Engineer: The target is a NUDIX domain-containing protein from Bacillota, with this sequence: MIRKSSALIINNNKMLVVKKKKNPTHYILPGGKIENSETPLDALKRELNEEINLNTVDNDFDFLGIFYTNSQFENSQLETYLFHLNNKKINGEIIIGREIGSYEWISLDDGQRSDLSSGITEFAIKEALKIGNKNDE

The binder is a nanobody, and the starting design reads: QVQLQESGGGLVQPGGSLRLSCAASGDVFSIEIEGWYRQSPGKQRELVATILPGDMTLHVYSVKGRFTISRENAKNAWYLQMNSLKPEDTGVYYCHAELSSGGTSWGQGTQVTVSS

Co-folded model of the target and the binder:
Amino acid sequence: MIRKSSALIINNNKMLVVKKKKNPTHYILPGGKIENSETPLDALKRELNEEINLNTVDNDFDFLGIFYTNSQFENSQLETYLFHLNNKKINGEIIIGREIGSYEWISLDDGQRSDLSSGITEFAIKEALKIGNKNDE
Amino acid sequence: QVQLQESGGGLVQPGGSLRLSCAASGDVFSIEIEGWYRQSPGKQRELVATILPGDMTLHVYSVKGRFTISRENAKNAWYLQMNSLKPEDTGVYYCHAELSSGGTSWGQGTQVTVSS
């Protein structure tokens, strides 16, 4: 079991996705592996600082759940702790860290793109749509 | 290797409260993560709340402030206190354990029905 924390960051009905320099074929959610002794939120705060130069505190996040996906390269599941970052503090400009090659604000209608990771297509877009429907009326 | 049994479900009016209990038996020292899931008719089973190593609790946003997960190590049990219940909380509630082996264990489920 590989444990990750990932963030839904939503601005104007678009979701932030990033592409690592080492793996330039697929976009993923901002976030990463939970290290020893980290809580899921500790890992997420560290990864957001490293990947997109964003400083956060626990109260910036709403917990959405734990989601499981299968890795094509392993016989184990990927366990993702998913958090929503309140997007009122983000103005759309992202300063990427050195391990990130690019970022994109994707439309929630883009779930059919072949360059999105399974986490994005299997659960993240669905969860982002739930947030938009509940709050936007 | 780990057996889980829920209790405490039932019928309750909106705004009411219930306390669910999960009793664990067998290789209980292998339990690393305790949880509660629920399943509404026609929907996928979804996480409600969990206790992580170090006694950190997480509650999904839809129940935060209304539901509280807790654990009683002396009884090998954990609980879900459910307050301010709403009709959308209706479903079958399952206790869940992640084990040190990487495996999981599920209870049989207990029905919670919130209806006037």
């Amino acid at each position: 079991m590989i444990r990750k924390s990932s963030a839904l960051i939503i601005n104007n009905n678009k979701m932030l996705v990033v592409k690592k320099k080492k793996n330039p074929t697929h976009y993923i959610l901002p976030g990463g592996k939970i290290e020893n002794s980290e809580t899921p939120l500790d890992a997420l705060k560290r990864e957001l600082n490293e990947e997109i130069n964003l400083n956060t505190v626990d109260n910036d996040f709403d917990f959405l759940g734990i989601f499981y996906t299968n890795s094509q390269f392993e016989n184990s599941q990927l366990e993702t702790y998913l958090f929503h970052l309140n997007n009122k503090k983000i103005n759309g400009e992202i300063i990427i860290g050195r391990e990130i090659g690019s970022y994109e604000w994707i439309s929630l209608d883009d779930g059919q793109r072949s360059d999105l990771s399974s986490g994005i297509t299997e659960f993240a877009i669905k969860e982002a749509l739930k947030i938009g429907n509940k709050n936007d009326e | 290797q780990v057996q889980l049994q829920e209790s405490g479900g039932g019928l309750v009016q909106p705004g009411g409260s219930l306390r669910l209990s999960c009793a664990a038996s067998g290789d209980v020292f292998s339990i690393e993560i305790e949880g509660w899931y629920r399943q509404s008719p026609g929907k996928q089973r979804e996480l409600v709340a969990t206790i992580l190593p170090g006694d950190m609790t997480l509650h999904v946003y839809s129940v935060k402030g209304r539901f509280t997960i807790s654990r009683e190590n002396a009884k090998n049990a954990w609980y879900l206190q459910m307050n301010s219940l709403k009709p959308e909380d209706t479903g079958v509630y399952y206790c869940h354990a992640e084990l040190s082996s990487g495996g999981t264990s599920w209870g049989q489920g207990t029905q919670v029905t919130v209806s006037s």

How does it sit on the target?

Analyst: All the structures and binding changes here are computed, and none has been checked by experiment. Residues are numbered sequentially along each chain, not by an antibody scheme.

The nanobody lies mainly against the target's strands. From its framework, Leu47 rests on target Phe63, Gly65 and Ile66, and Val60 also meets Phe63. Framework Tyr61 lies against target Asp62 and forms a backbone-to-backbone hydrogen bond with Phe63. In CDR2, Thr50 contacts target Ile66, Leu52 covers target Pro40 and Tyr81, Met56 reaches target Thr39 and Pro40, and Leu58 sits against target Phe63 and Tyr81. In CDR3, Glu98 lies near another negative charge, target Glu79.

Engineer: What happens with histidine in place of the binder's Thr104, in CDR3?

Analyst: Predicted affinity rises sharply. Threonine has no lasting contact with the target, whereas histidine settles against target Tyr68, on a strand. Its flat ring probably offers the tyrosine a surface that the short threonine cannot. This becomes the working design, and His104 is carried forward.

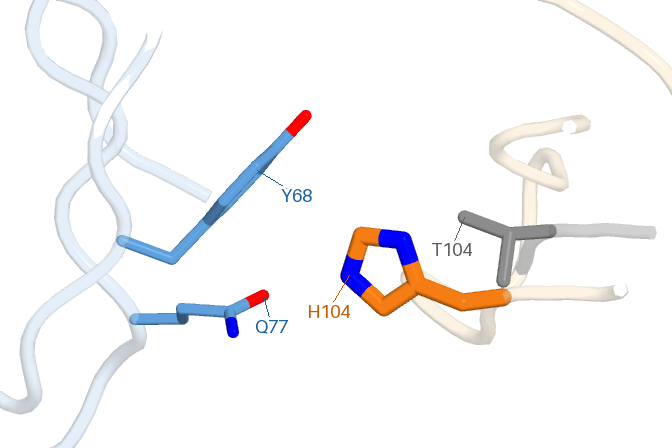
Histidine in place of binder Thr104, with the old side chain in gray, the new one in orange, and target Tyr68 and Gln77 in blue. Only one of the repeated predictions is pictured each time, with dashes for its possible hydrogen bonds; the text goes by what most predictions agree on, which may be fewer bonds.

Engineer: How about tryptophan in place of Ile33, in the binder's CDR1?

Analyst: The calculation strongly disfavors it. Isoleucine only brushes target Arg3, Glu79 and Tyr81. Tryptophan lies against Arg3, but binder Thr50 loses its contact with target Ile66. The bulky ring may shift the neighboring interface at a cost greater than the new contact repays. Ile33 stays.

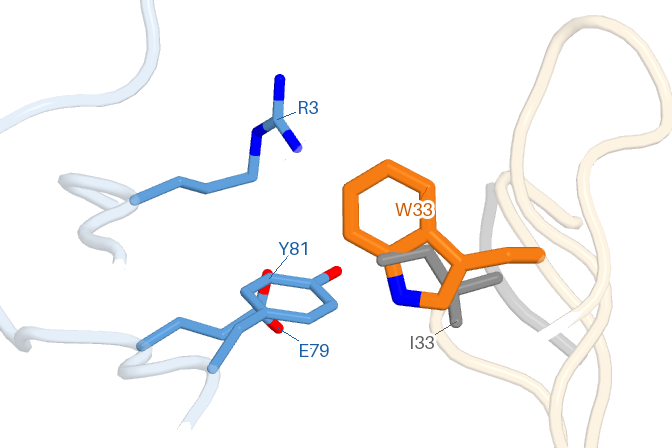
Tryptophan in place of binder Ile33, shown with target Arg3, Glu79 and Tyr81.

Engineer: And phenylalanine in place of His59, in CDR2?

Analyst: That is predicted to diminish binding greatly. Histidine makes only glancing contact with target Phe63, yet with phenylalanine the nanobody cannot be placed on the target with confidence. So light a contact does not explain so large an effect. The working design keeps His59.

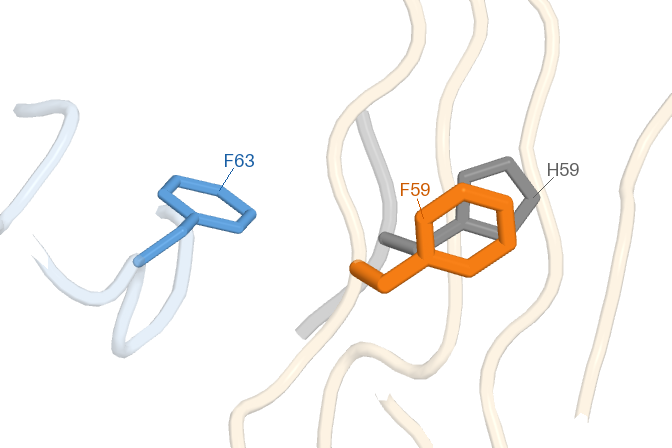
Phenylalanine in place of binder His59, with target Phe63.

Engineer: What does aspartate do in place of its CDR2 neighbor, Leu58?

Analyst: It is expected to reduce affinity severely. Leucine lies against the rings of target Phe63 and Tyr81, while the aspartate design has no reliable bound arrangement. Aspartate is shorter and charged, and stripping water from it to meet an aromatic patch is likely to be costly.

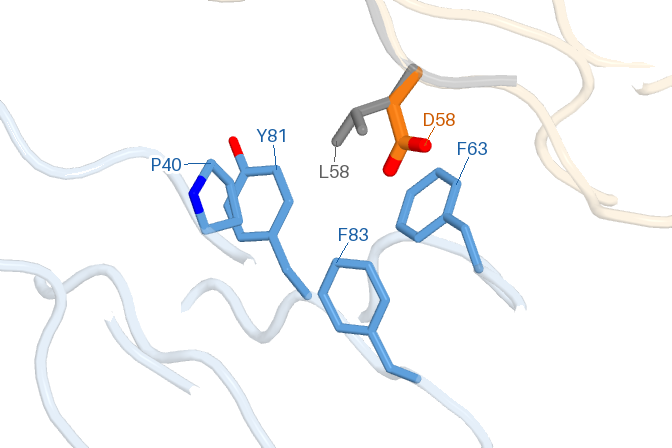
Aspartate in place of binder Leu58, overlaid on the working design's pose, with target Pro40, Phe63, Tyr81 and Phe83.

Engineer: Suppose it is tryptophan in place of Leu58.

Analyst: Predicted affinity falls steeply. Leucine's fit against target Phe63 and Tyr81 again gives way to an uncertain placement, so there are no new contacts to interpret. Tryptophan is largely nonpolar but big and rigid, which suggests that size and shape matter here as well as hydrophobicity. Leu58 remains.

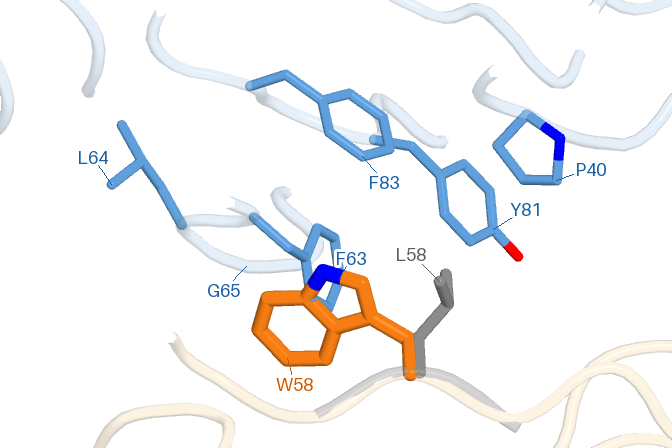
Tryptophan in place of binder Leu58, overlaid on the working design's pose, with target residues including Phe63, Tyr81 and Phe83.

Engineer: Over in CDR3, what about histidine in place of Glu98?

Analyst: This design is heavily disfavored by the calculation. In the working design, with His104 present, Glu98 is still near target Glu79, but it also forms a salt bridge with target Arg3 and a hydrogen bond to target Tyr68. Histidine exchanges those for contact with target Met1 and a hydrogen bond to Glu79. Relieving the repulsion with a mostly neutral side chain apparently does not make up for what is lost.

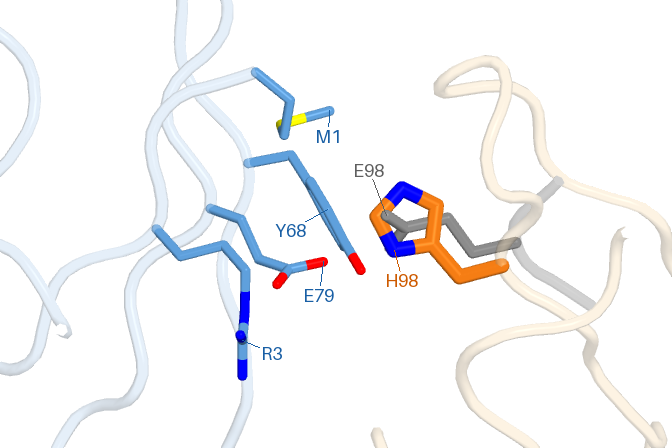
Histidine in place of binder Glu98, among target Met1, Arg3, Tyr68 and Glu79.

Engineer: How does phenylalanine fare in place of Glu98?

Analyst: It is predicted to diminish binding by a wide margin. The ring rests against target Met1 and Tyr68, but it can supply neither the salt bridge to Arg3 nor the hydrogen bond to Tyr68. Nonpolar contact alone seems a poor trade in a spot flanked by charges.

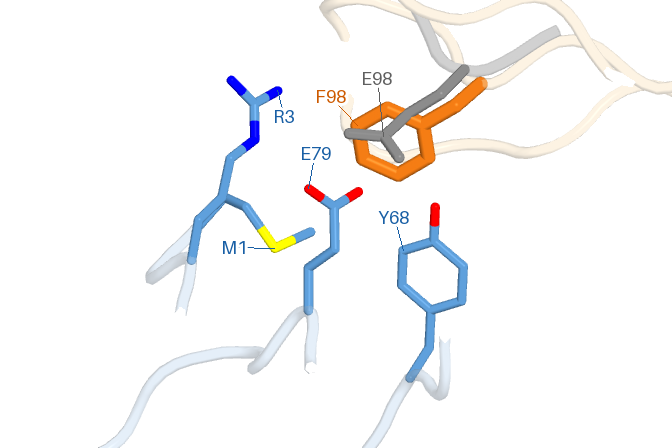
Phenylalanine in place of binder Glu98, with target Met1, Arg3, Tyr68 and Glu79.

Engineer: And methionine in place of Glu98?

Analyst: Predicted affinity falls a long way. Methionine is flexible and roughly as long as glutamate, but it merely grazes target Met1, Arg3, Tyr68 and Glu79. That points to glutamate's charged end, with its salt bridge and hydrogen bond, as the useful part. The working design is unchanged.

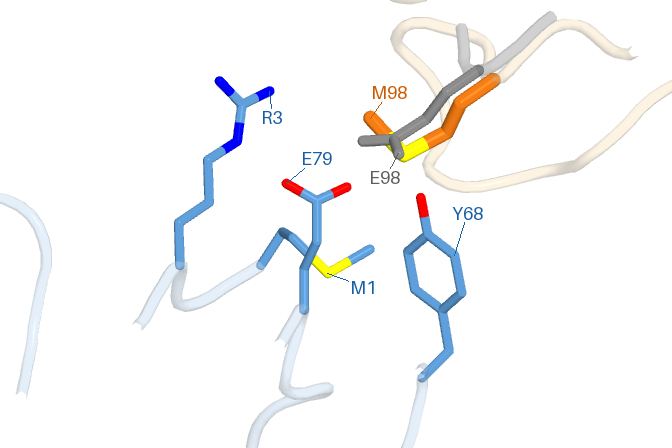
Methionine in place of binder Glu98, alongside target Met1, Arg3, Tyr68 and Glu79.

Engineer: Back in CDR2, what comes of isoleucine in place of His59?

Analyst: The substitution is expected to reduce affinity. Both side chains only skim target Phe63, so the contacts do not account for the difference. Since phenylalanine is also disfavored here, histidine may help hold the local shape between binder Leu58 and Val60, though that is conjecture. His59 is retained.

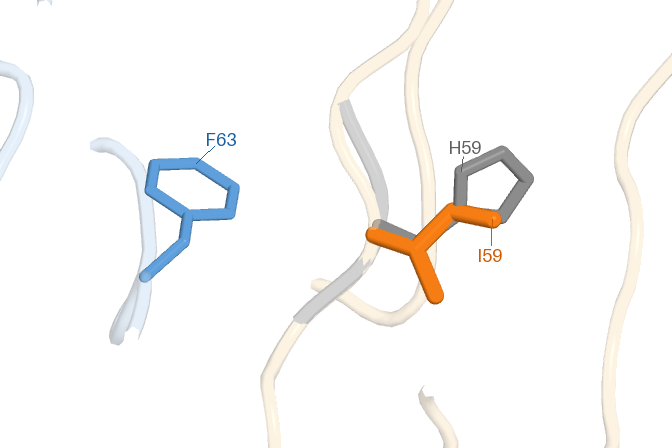
Isoleucine in place of binder His59, shown with target Phe63.

Engineer: What about glutamate in place of Ile33, in CDR1?

Analyst: The calculation disfavors it strongly. Isoleucine's light contacts with target Arg3, Glu79 and Tyr81 give way to a complex with no dependable arrangement. Glutamate might in principle pair with Arg3, but it would also bring negative charge toward Glu79. Taken with the tryptophan design, this suggests the position suits a modest nonpolar side chain, and Ile33 stays.

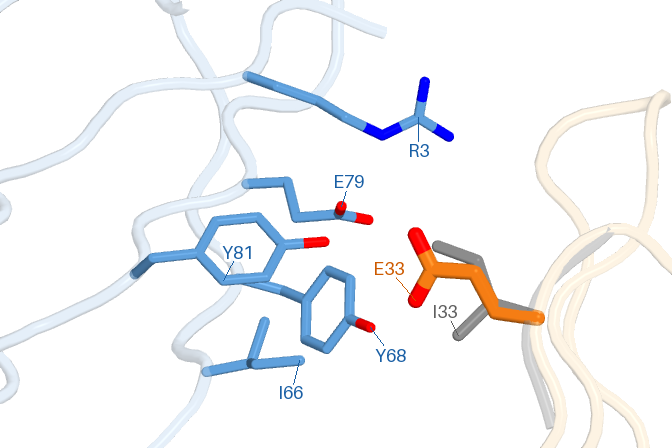
Glutamate in place of binder Ile33, overlaid on the working design's pose, with target Arg3, Ile66, Tyr68, Glu79 and Tyr81.

Engineer: What is the effect of glycine in place of Glu98 in CDR3?

Analyst: It is predicted to diminish binding drastically. With no side chain, the position keeps no consistent contact with the target. The repulsion from target Glu79 disappears, but so do the links to Arg3 and Tyr68, which appear to be worth more. Glycine may also loosen the backbone.

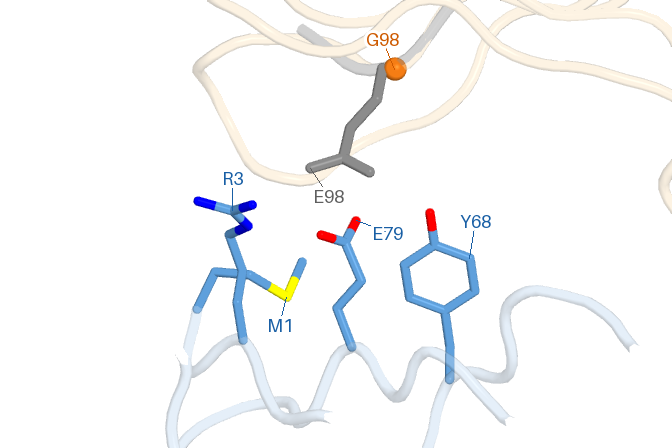
Glycine in place of binder Glu98, with target Met1, Arg3, Tyr68 and Glu79.

Engineer: How does methionine in place of the binder's Leu58 compare?

Analyst: Predicted affinity is essentially unchanged. Methionine keeps leucine's contact with target Phe63 and trades Tyr81 for Pro40 and Phe83. Set beside aspartate and tryptophan, it suggests that this patch accepts a medium-sized hydrophobic chain, with some freedom in which rings it touches. With no clear gain, the working design keeps leucine.

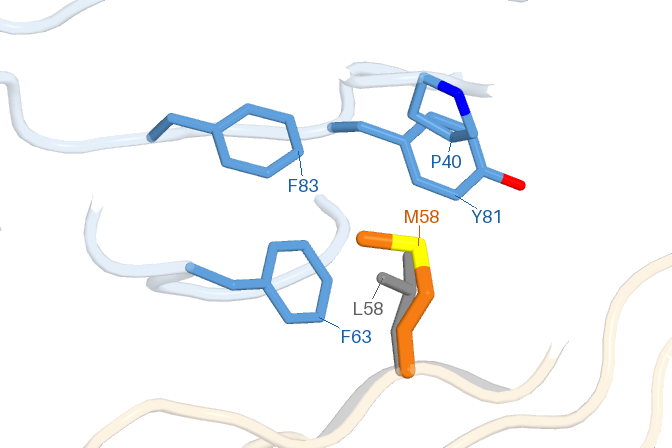
Methionine in place of binder Leu58, among target Pro40, Phe63, Tyr81 and Phe83.

Engineer: And tryptophan in place of Leu52, also in CDR2?

Analyst: That design is disfavored by the calculation. Tryptophan keeps leucine's contacts with target Pro40 and Tyr81, adds Arg3 and Ile34, and forms a hydrogen bond to Tyr81. Binder Leu58 also picks up target Pro40 and Phe83. However, binder Thr50 comes away from target Ile66, and binder Glu98 loses its hydrogen bond to target Tyr68. The larger ring seems to reseat the nanobody, so that local gains are paid for elsewhere. Leu52 is kept.

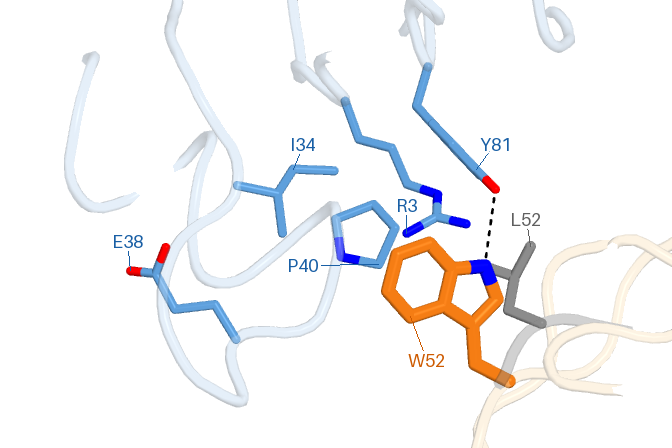
Tryptophan in place of binder Leu52, with target Arg3, Ile34, Glu38, Pro40 and Tyr81.

Engineer: What does asparagine do in place of the binder's Glu98?

Analyst: It is expected to reduce affinity greatly. Asparagine forms a hydrogen bond to target Glu79 but gives up glutamate's interactions with Arg3 and Tyr68. As with histidine, a neutral hydrogen bond to Glu79 looks insufficient to replace them.

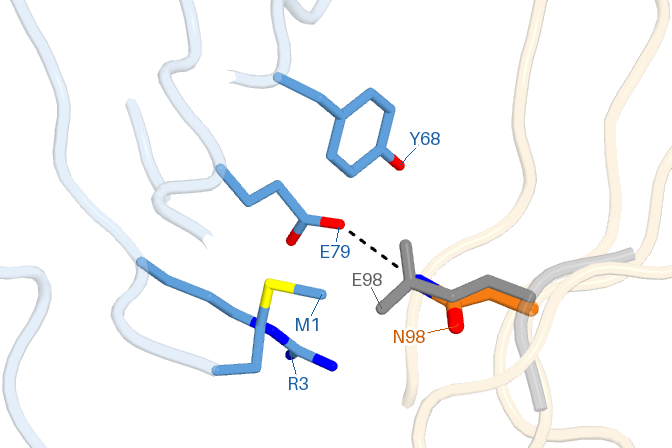
Asparagine in place of binder Glu98, shown with target Met1, Arg3, Tyr68 and Glu79.

Engineer: And arginine in place of Glu98?

Analyst: Arginine is predicted to boost binding. The charge pairing reverses: glutamate bridges to target Arg3 while sitting near the like-charged Glu79, and arginine bridges to Glu79 while sitting near the like-charged Arg3. The hydrogen bond to target Tyr68 goes, but the long side chain lies against both Tyr68 and Met1. A salt bridge is what glutamate and arginine share and all the disfavored residues here lack, and the added packing plausibly gives arginine its advantage. Arg98 joins the working design.

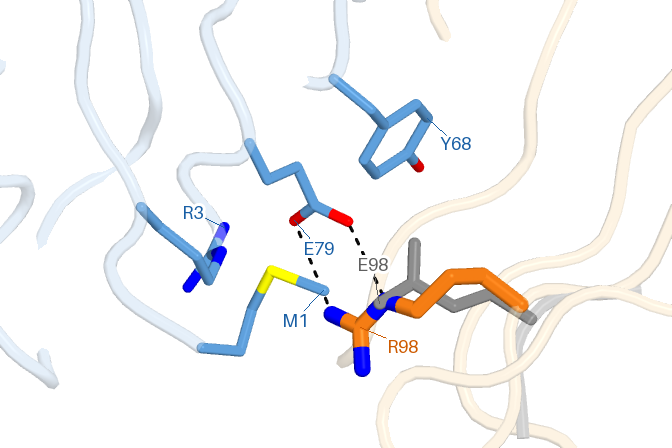
Arginine in place of binder Glu98, among target Met1, Arg3, Tyr68 and Glu79.

Engineer: Which design comes out best overall?

Analyst: The one with histidine in place of Thr104 and arginine in place of Glu98. Its predicted affinity is far above that of the starting design, and its interface is modelled with confidence, with the original framework and CDR2 contacts intact. Its sequence is: QVQLQESGGGLVQPGGSLRLSCAASGDVFSIEIEGWYRQSPGKQRELVATILPGDMTLHVYSVKGRFTISRENAKNAWYLQMNSLKPEDTGVYYCHARLSSGGHSWGQGTQVTVSS

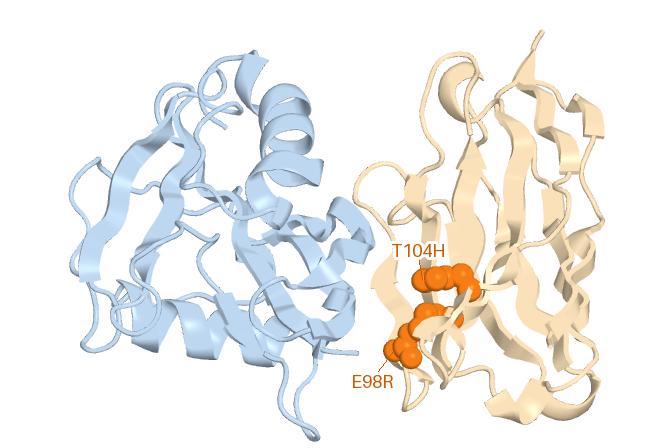
The whole final complex, with the target in pale blue, the binder in pale orange, and binder Arg98 and His104 as orange spheres.

Engineer: So what does this target want from a binder?

Analyst: The predictions favor a largely hydrophobic surface over target Pro40, Phe63, Ile66 and Tyr81, supplied by binder Leu47, Thr50, Leu52, Met56, Leu58 and Val60, with a backbone hydrogen bond from Tyr61. Of these, only positions 52 and 58 are varied, so the case for the others rests on their modelled contacts. Leucine is preferred to tryptophan at 52, and either leucine or methionine suits 58.

In CDR3, they favor histidine at 104, lying against target Tyr68, and a charged side chain at 98 that can form a salt bridge. Arginine does best there, pairing with target Glu79 while contacting Met1 and Tyr68, though it is assessed only alongside His104.

They argue against neutral residues at binder position 98, tryptophan at 33, 52 or 58, and acidic residues at 33 or 58. They also favor keeping Ile33 and His59: both touch the target only lightly, yet every substitution considered there lowers predicted affinity.